Designing a minibinder for a xylose isomerase-like TIM barrel

The binder covers a broad surface of this barrel from unclassified Candidatus Hydrogenedentes: the first helix, two exposed strands, and the loops and helices toward the C-terminus. All structures and binding outcomes here come from computation, and none is measured experimentally.

Target: MRGVVSMAEETGLVAGYHNHSGKDNFGAPLWDLHHMYETIGSSHLGSNFDVGHATVEGAYGDWEITARLMAPWVRMAAVKDFVFDGNKPRWVPLGEGIVDAGACLRIFREQAGFAGPVSLHFEYEVRSHDQMLEEVAKAVKHMREKVYRDAGYTS

Starting binder: GDEEEEYIVRIGRKIAEKVKKAREKGEEKRIPFQLKKHPGLTFYSPVSPKKKSKSASSISDIPLYISPGKKNRKFFDDDDDDVVLLYRVKV

Folding the sequences together gives this model.
């Protein structure tokens, strides 16, 4: 990891680790990632925090505890939404699920001055390119009208 | 291991050079990208803030990107073997 950080510092890139839920994740446990960020201490490495996956993983503590822990190290944020289908997440259009992306971004804004980048992730399948464009427009509208406002960003 | 890290470093340097050249042509974009072999890592290249001192408190100042997701990539062109580029959108 230190070679990657050195490259990022030299080139101006910022590396963010994207947390994922599930049994076959690439990610280390959250506490190991947090320890790594503290040990290295570079502004060119940190969390690409995914509040959707953090909400799925809320088996111990809720996503809010995790977001507050990671706020000093946040570099990017990934946004997606889901509902539970039995014991598994079913990814849905932003605003149709249980994920509170606005509250997550508010934590990052208040605690770290977070100013993006933010990515929207479409993990549910659409049937066509035209439908994909419609889904993007709908999600961007929801970000503008609700998520960013709840986070405390102003128009 | 060391071979895996060397690969990541090589790809990161390649992308940084592409961003530098795009900026020189006035075609600069803030494009987060994910490594195809290491989807847990995302990189972005921030734009220098030397022209503006104002903190990013406005919605329009927050860079927003789209990842269409694995199931939907078939609707987009993707020529790069090593990375998935995200698409910038205006809020």
């Amino acid at each position: 990891m230190r070679g990657v950080v050195s490259m990022a510092e030299e080139t101006g890139l910022v590396a963010g680790y994207h947390n994922h839920s599930g049994k076959d994740n690439f990610g280390a446990p959250l506490w190991d990632l947090h320890h790594m960020y503290e040990t290295i201490g570079s502004s060119h490495l940190g969390s690409n925090f995914d509040v959707g996956h953090a909400t799925v993983e809320g088996a111990y503590g809720d996503w809010e505890i995790t977001a507050r822990l990671m706020a000093p190290w946040v570099r990017m944020a990934a946004v997606k939404d889901f509902v539970f289908d039995g014991n598994k997440p079913r990814w849905v259009p932003l605003g149709e699920g249980i994920v509170d992306a606005g509250a997550c971004l508010r934590i990052f804004r208040e605690q770290a001055g977070f100013a993006g980048p933010v990515s929207l992730h479409f993990e549910y399948e659409v049937r066509s390119h035209d439908q994909m464009l419609e889904e993007v427009a709908k999600a961007v509208k929801h970000m503008r009208e609700k998520v960013y406002r709840d986070a405390g960003y102003t128009s | 291991g060391d071979e895996e890290e060397e690969y990541i470093v090589r790809i990161g340097r390649k992308i940084a050079e592409k961003v530098k050249k795009a900026r020189e042509k006035g075609e600069e974009k803030r494009i987060p990208f994910q490594l195809k072999k290491h989807p847990g890592l995302t990189f972005y290249s921030p734009v220098s803030p030397k022209k503006k001192s104002k903190s990013a408190s406005s919605i329009s100042d927050i860079p927003l990107y789209i990842s269409p997701g694995k199931k939907n990539r078939k609707f987009f062109d993707d020529d790069d073997d090593d990375v998935v580029l995200l698409y910038r959108v205006k809020v």

Substitutions are always in the 91-residue binder, and the residues they contact are the target's. Each mutant is made from and compared with the incumbent, the best design so far.

Problem 1. Binder loop residues P39 and F76 rest on target F26 and M132, respectively. Is P39F+F76M expected to increase affinity? Solution. No change is expected. F39 still meets F26, while M76 only grazes M132, suggesting some tolerance in these loops.

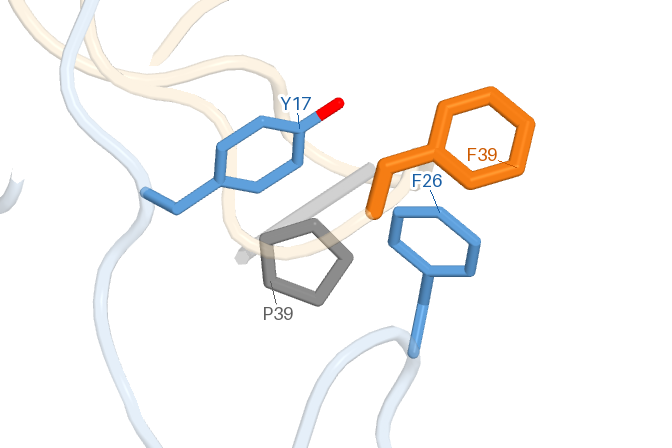
P39F near target Y17 and F26, with the old binder laid onto the new pose (old side chain gray, new orange, target residues blue). These views use one predicted model apiece and draw its polar contacts as dashes; the description keeps to bonds found in a majority of the models.

Problem 2. In the binder, V9 in helix 1 contacts target V4 and M7. In loops, G40 bonds to H18's backbone and I62 touches A115, Y148 and Y153. Does V9K+G40N+I62L make it stick better? Solution. No, predicted binding worsens. N40 adds a hydrogen bond to H20 and L62 reaches F114, but K9 holds no steady contact and binder E5 loses several backbone bonds. A lysine facing a nonpolar patch plausibly loosens the helix.

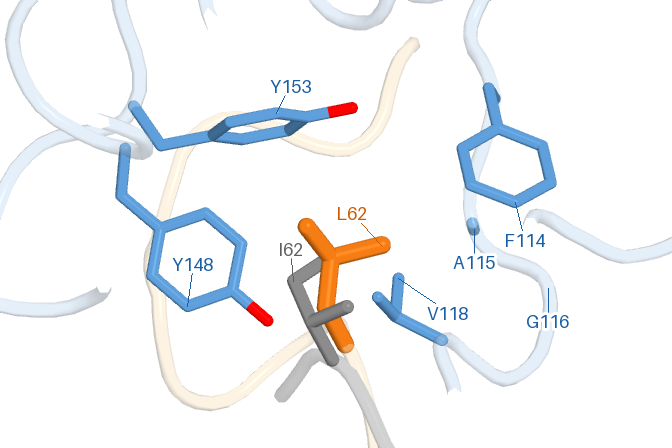
I62L beside target F114, A115, Y148 and Y153.

Problem 3. Binder G12 (helix 1) grazes target M7 and L13, F75 (loop) lies along V126 to H129, and L86 (strand 4) brushes S119. Would G12Y+F75Q+L86W help or hurt? Solution. It is predicted to hurt. Y12 contacts M7, A8, T11 and L13, Q75 bonds to the V126 and H129 backbone, and W86 covers S119 and H121. However, binder V9, R13 and A16 each lose a contact, so tyrosine may be crowding the helix.

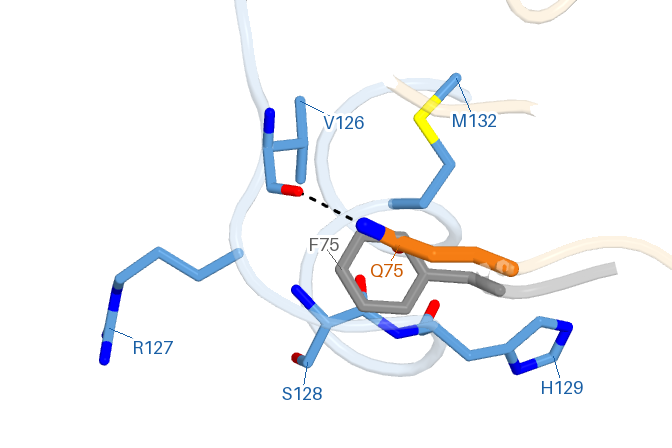
F75Q against target V126 to H129 and M132.

Problem 4. In binder loops, K74 forms a salt bridge with target E125, and V89 skims V136 and V140. Is K74H+V89K predicted to be the better binder? Solution. No, it is predicted comparable. H74 gives up the bridge, while K89 settles against both valines. These effects may cancel, or both may be small.

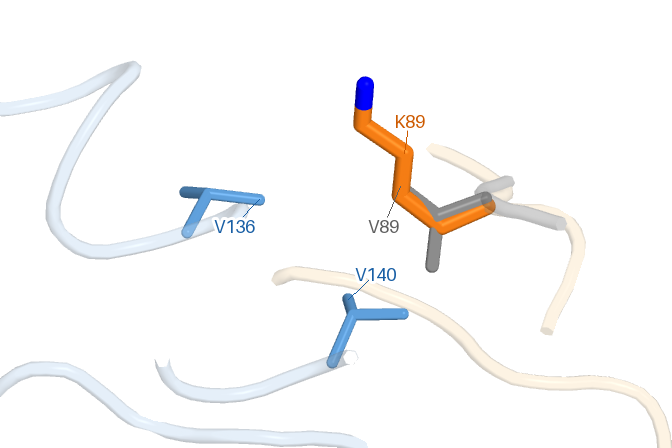
V89K beside target V136 and V140.

Problem 5. In binder helix 1, E5 hydrogen-bonds to the backbone of target M1 to V4, and A16 touches T11 and L13. Loop residue S45 grazes G12 and L13. Should we expect higher affinity from E5N+A16V+S45A? Solution. No, a decrease is expected. V16 keeps both partners and A45 stays marginal, but N5 loses its hold. Glutamate probably caps the start of the target helix better than a shorter, neutral residue, though A16V may also contribute.

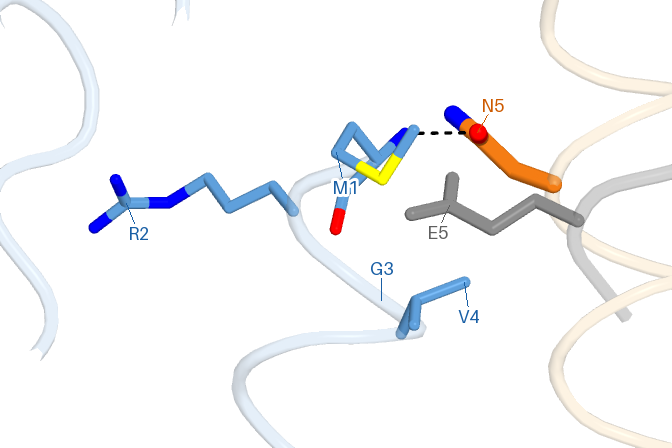
E5N near target M1, R2, G3 and V4.

Problem 6. Binder F43 (strand 2) nestles among target V4, M7, L13 and A15. S67 (strand 3) pairs with the L120 and F122 backbone and touches H121. Does F43R+S67I give a tighter grip? Solution. No, modelled binding gets worse. I67 keeps the pairing and adds S119, but R43 leaves the hydrophobic cluster. Replacing a ring with a charge there is the likelier cause.

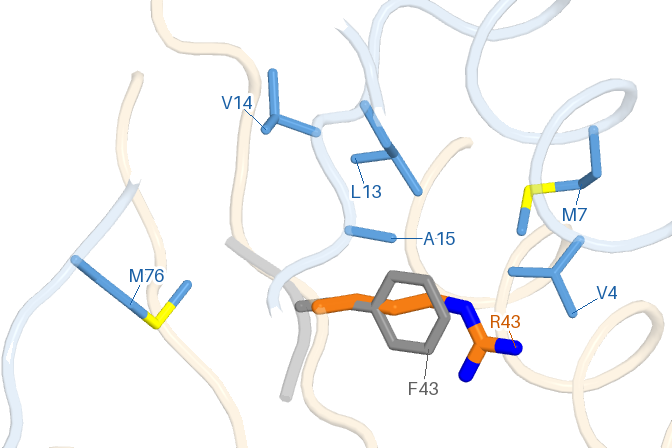
F43R with target V4, M7, L13, V14, A15 and M76.

Problem 7. In binder loops, G40 bonds to target H18, A56 touches A115, and S57 bonds through its backbone to T154. Is G40S+A56P+S57P a help or a hindrance? Solution. Neither, by prediction. S40 adds Y17 and H20 contacts, and P56 makes only glancing ones. P57, which lacks a backbone NH, trades its T154 bonds for packing on A115 and Y153. Gains and losses may balance.

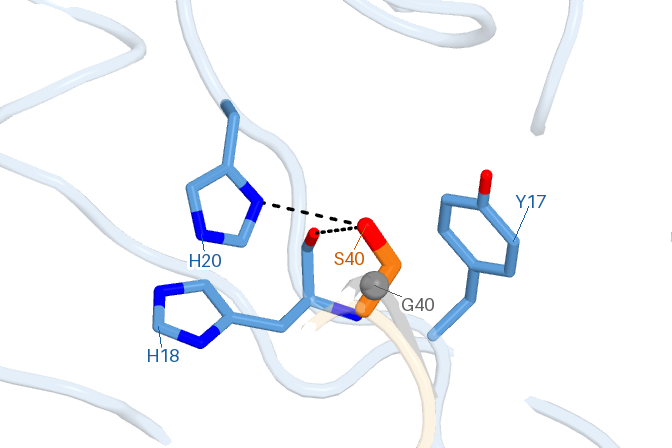
G40S beside target Y17, H18 and H20.

Problem 8. Binder A16 (helix 1) meets target T11 and L13, while loop residues A56 and F76 meet A115 and M132. Is A16V+A56I+F76L predicted to beat the incumbent? Solution. No, it is predicted worse. V16 and L76 keep their partners, I56 hardly reaches A115, and binder K74 loses its salt bridge. Both A16V mutants fare worse, hinting that branched valine suits this helix poorly, but neither isolates it.

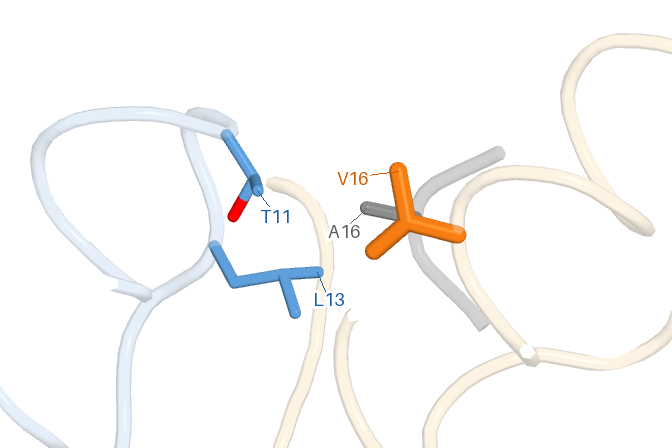
A16V against target T11 and L13.

Problem 9. Binder T42 and Y44 (strand 2) pair with target G16 and V14. T42 also bonds to N48 and touches M76, while Y44 contacts M76 and P117 and bonds to R75's backbone. Is T42V+Y44F expected to raise affinity? Solution. No change is expected. Both hydroxyl bonds disappear, as does position 42's contact with M76. The backbone pairing and ring packing survive and probably matter more.

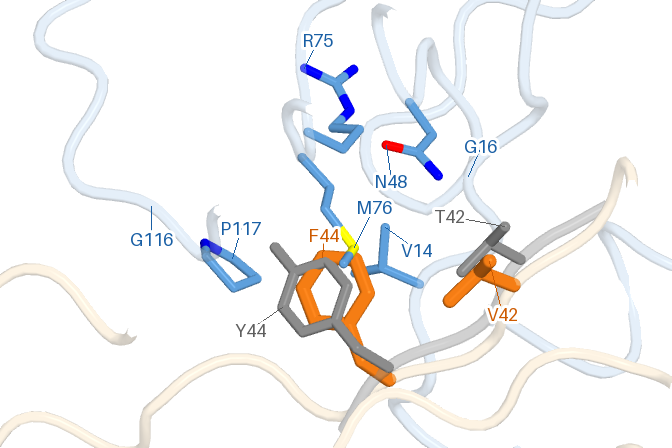
Y44F and T42V near target V14, G16, N48, R75, M76 and P117.

Problem 10. Binder T42 bonds to target G16 and N48, and S67 lies beside H121, both in paired strands. Does T42S+S67N make the binder stick better? Solution. Yes, predicted binding improves, and this mutant becomes the incumbent. S42 retains threonine's contacts, while N67 adds a hydrogen bond to H121. The longer amide may explain the gain, though neither substitution is tested alone.

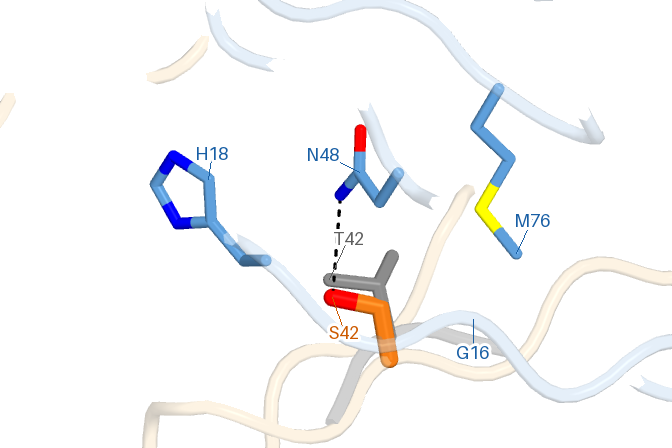
T42S with target G16, H18, N48 and M76.

Problem 11. Binder V9 (helix 1) contacts target V4 and M7. Y65 (strand 3) pairs with V118 and L120 and covers P117 and S119. Would V9F+Y65R help or hurt? Solution. The prediction is that it hurts. F9 shifts toward S6, M7 and E10, and R65 loses P117. Binder E5 again loses backbone bonds, as with V9K, suggesting that larger residues at position 9 displace the helix.

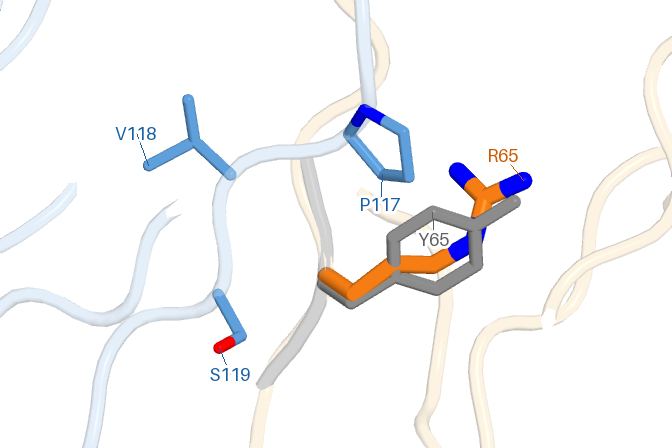
Y65R beside target P117, V118 and S119.

Problem 12. In binder loops, I59 contacts target Y148 and Y153 to S155, and F75 spans V126 to H129. Is I59V+F75L the better predicted binder? Solution. No, the two are predicted comparable. V59 keeps every partner, while L75 retains S128 and H129. Smaller hydrophobic residues seem sufficient.

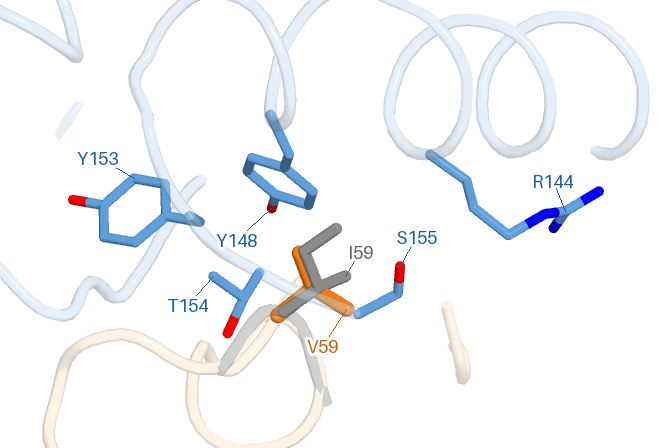
I59V among target R144, Y148, Y153, T154 and S155.

Problem 13. Binder loop residue E28 has no lasting target contact, Y65 covers P117 and S119, and F75 spans V126 to H129. Is an affinity increase expected from E28D+Y65F+F75Y? Solution. No change is expected. D28 stays clear and F65 preserves the packing. Y75 adds backbone bonds to V126, R127 and S128, perhaps offset by binder S42 and N67 losing their bonds to N48 and H121.

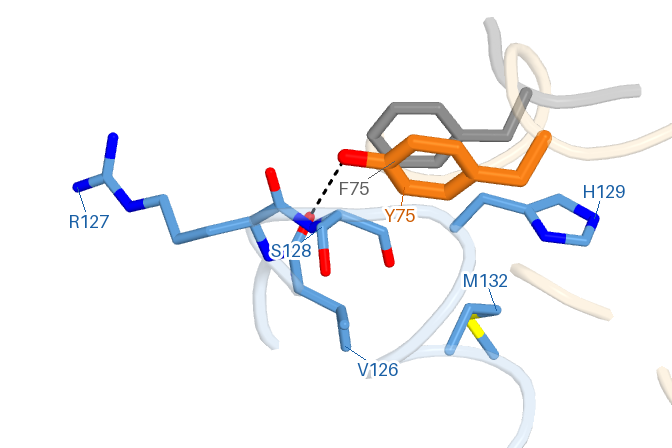
F75Y against target V126 to H129 and M132.

Problem 14. Binder loop residue D2 has no steady partner, G40 bonds to target H18, and Y65 covers P117 and S119. Does D2E+G40S+Y65F stick better? Solution. No, predicted binding weakens. E2 stays free, F65 keeps its partners, and S40 adds Y17 and H20, while binder L41 loses Y17 and N67 its H121 bond. G40S and Y65F each appear in earlier mutants that hold level, so the contacts leave this decline unexplained.

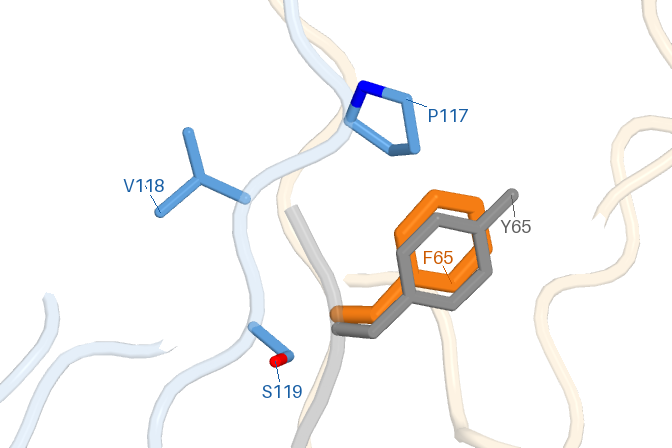
Y65F beside target P117, V118 and S119.

Problem 15. Binder Q34 (strand 1) has no steady contact in the incumbent. In loops, I62 touches target A115, Y148 and Y153, and F75 spans V126 to H129. Does Q34G+I62V+F75L help or hurt? Solution. It is predicted to help, and becomes the incumbent. G34 stays uninvolved, V62 adds F114, L75 keeps S128 and H129, and binder L64 gains M143. Valine may seat the loop better, but L62 also reaches F114 in a weaker mutant, so the credit remains uncertain.

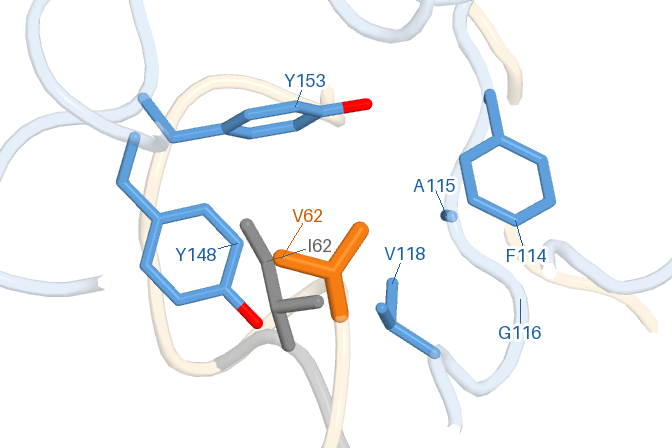
I62V among target F114, A115, Y148 and Y153.

Problem 16. In binder loops, P46 touches target V14, L75 meets S128 and H129, and K90 skims V140. Is P46V+L75T+K90D predicted to bind better? Solution. No, it is predicted worse. V46 adds a backbone bond to G12 and D90 stays marginal, but T75 retains only H129 and binder K74 loses its salt bridge. Both mutants with glutamine or threonine at 75 decline, suggesting a preference for hydrophobic or aromatic bulk.

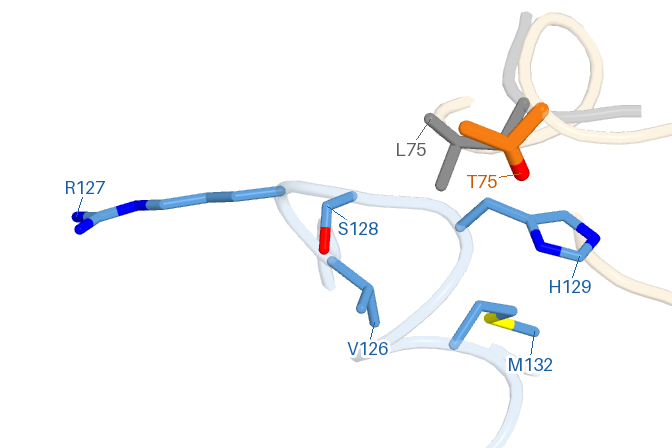
L75T near target V126 to H129 and M132.

The best design is mutant 15, carrying Q34G+T42S+I62V+S67N+F75L. It is predicted to bind far better than the start, with a confidently modelled interface.

Final binder: GDEEEEYIVRIGRKIAEKVKKAREKGEEKRIPFGLKKHPGLSFYSPVSPKKKSKSASSISDVPLYINPGKKNRKLFDDDDDDVVLLYRVKV

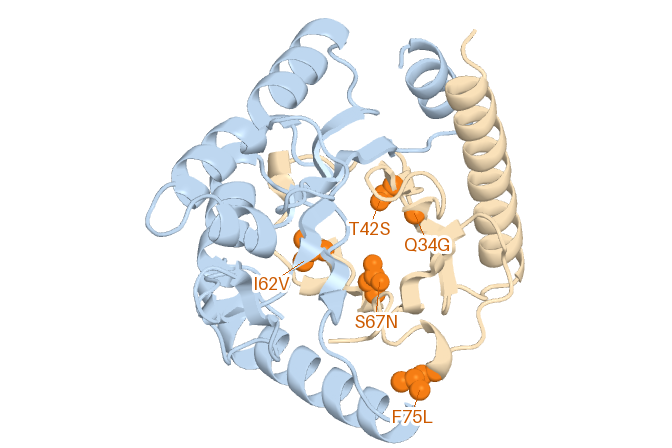
The final complex, with the target pale blue, the binder pale orange, and side chains that differ from the start as orange spheres.

What does this target want? The predictions favor backbone pairing on both exposed strands: binder positions 40 to 44 with target V14 to H18, and 63 to 67 with V118 to F122. Along these, they favor phenylalanine at 43 for the hydrophobic cluster, aromatic rings at 44 and 65 against P117, and serine at 42 together with asparagine at 67, which bonds to H121.

Against the target's first helix, they favor capping glutamate at binder position 5 and small residues at 9, 12 and 16. Toward its C-terminus, they favor compact hydrophobic residues at 59 and 62 beside Y148 and Y153, and leucine or an aromatic at 75. Since substitutions always come in groups, the cautions are inferences: avoid charges on nonpolar patches, added bulk between the helices, and glutamine or threonine at 75. Extra contacts alone do not reliably improve predicted binding.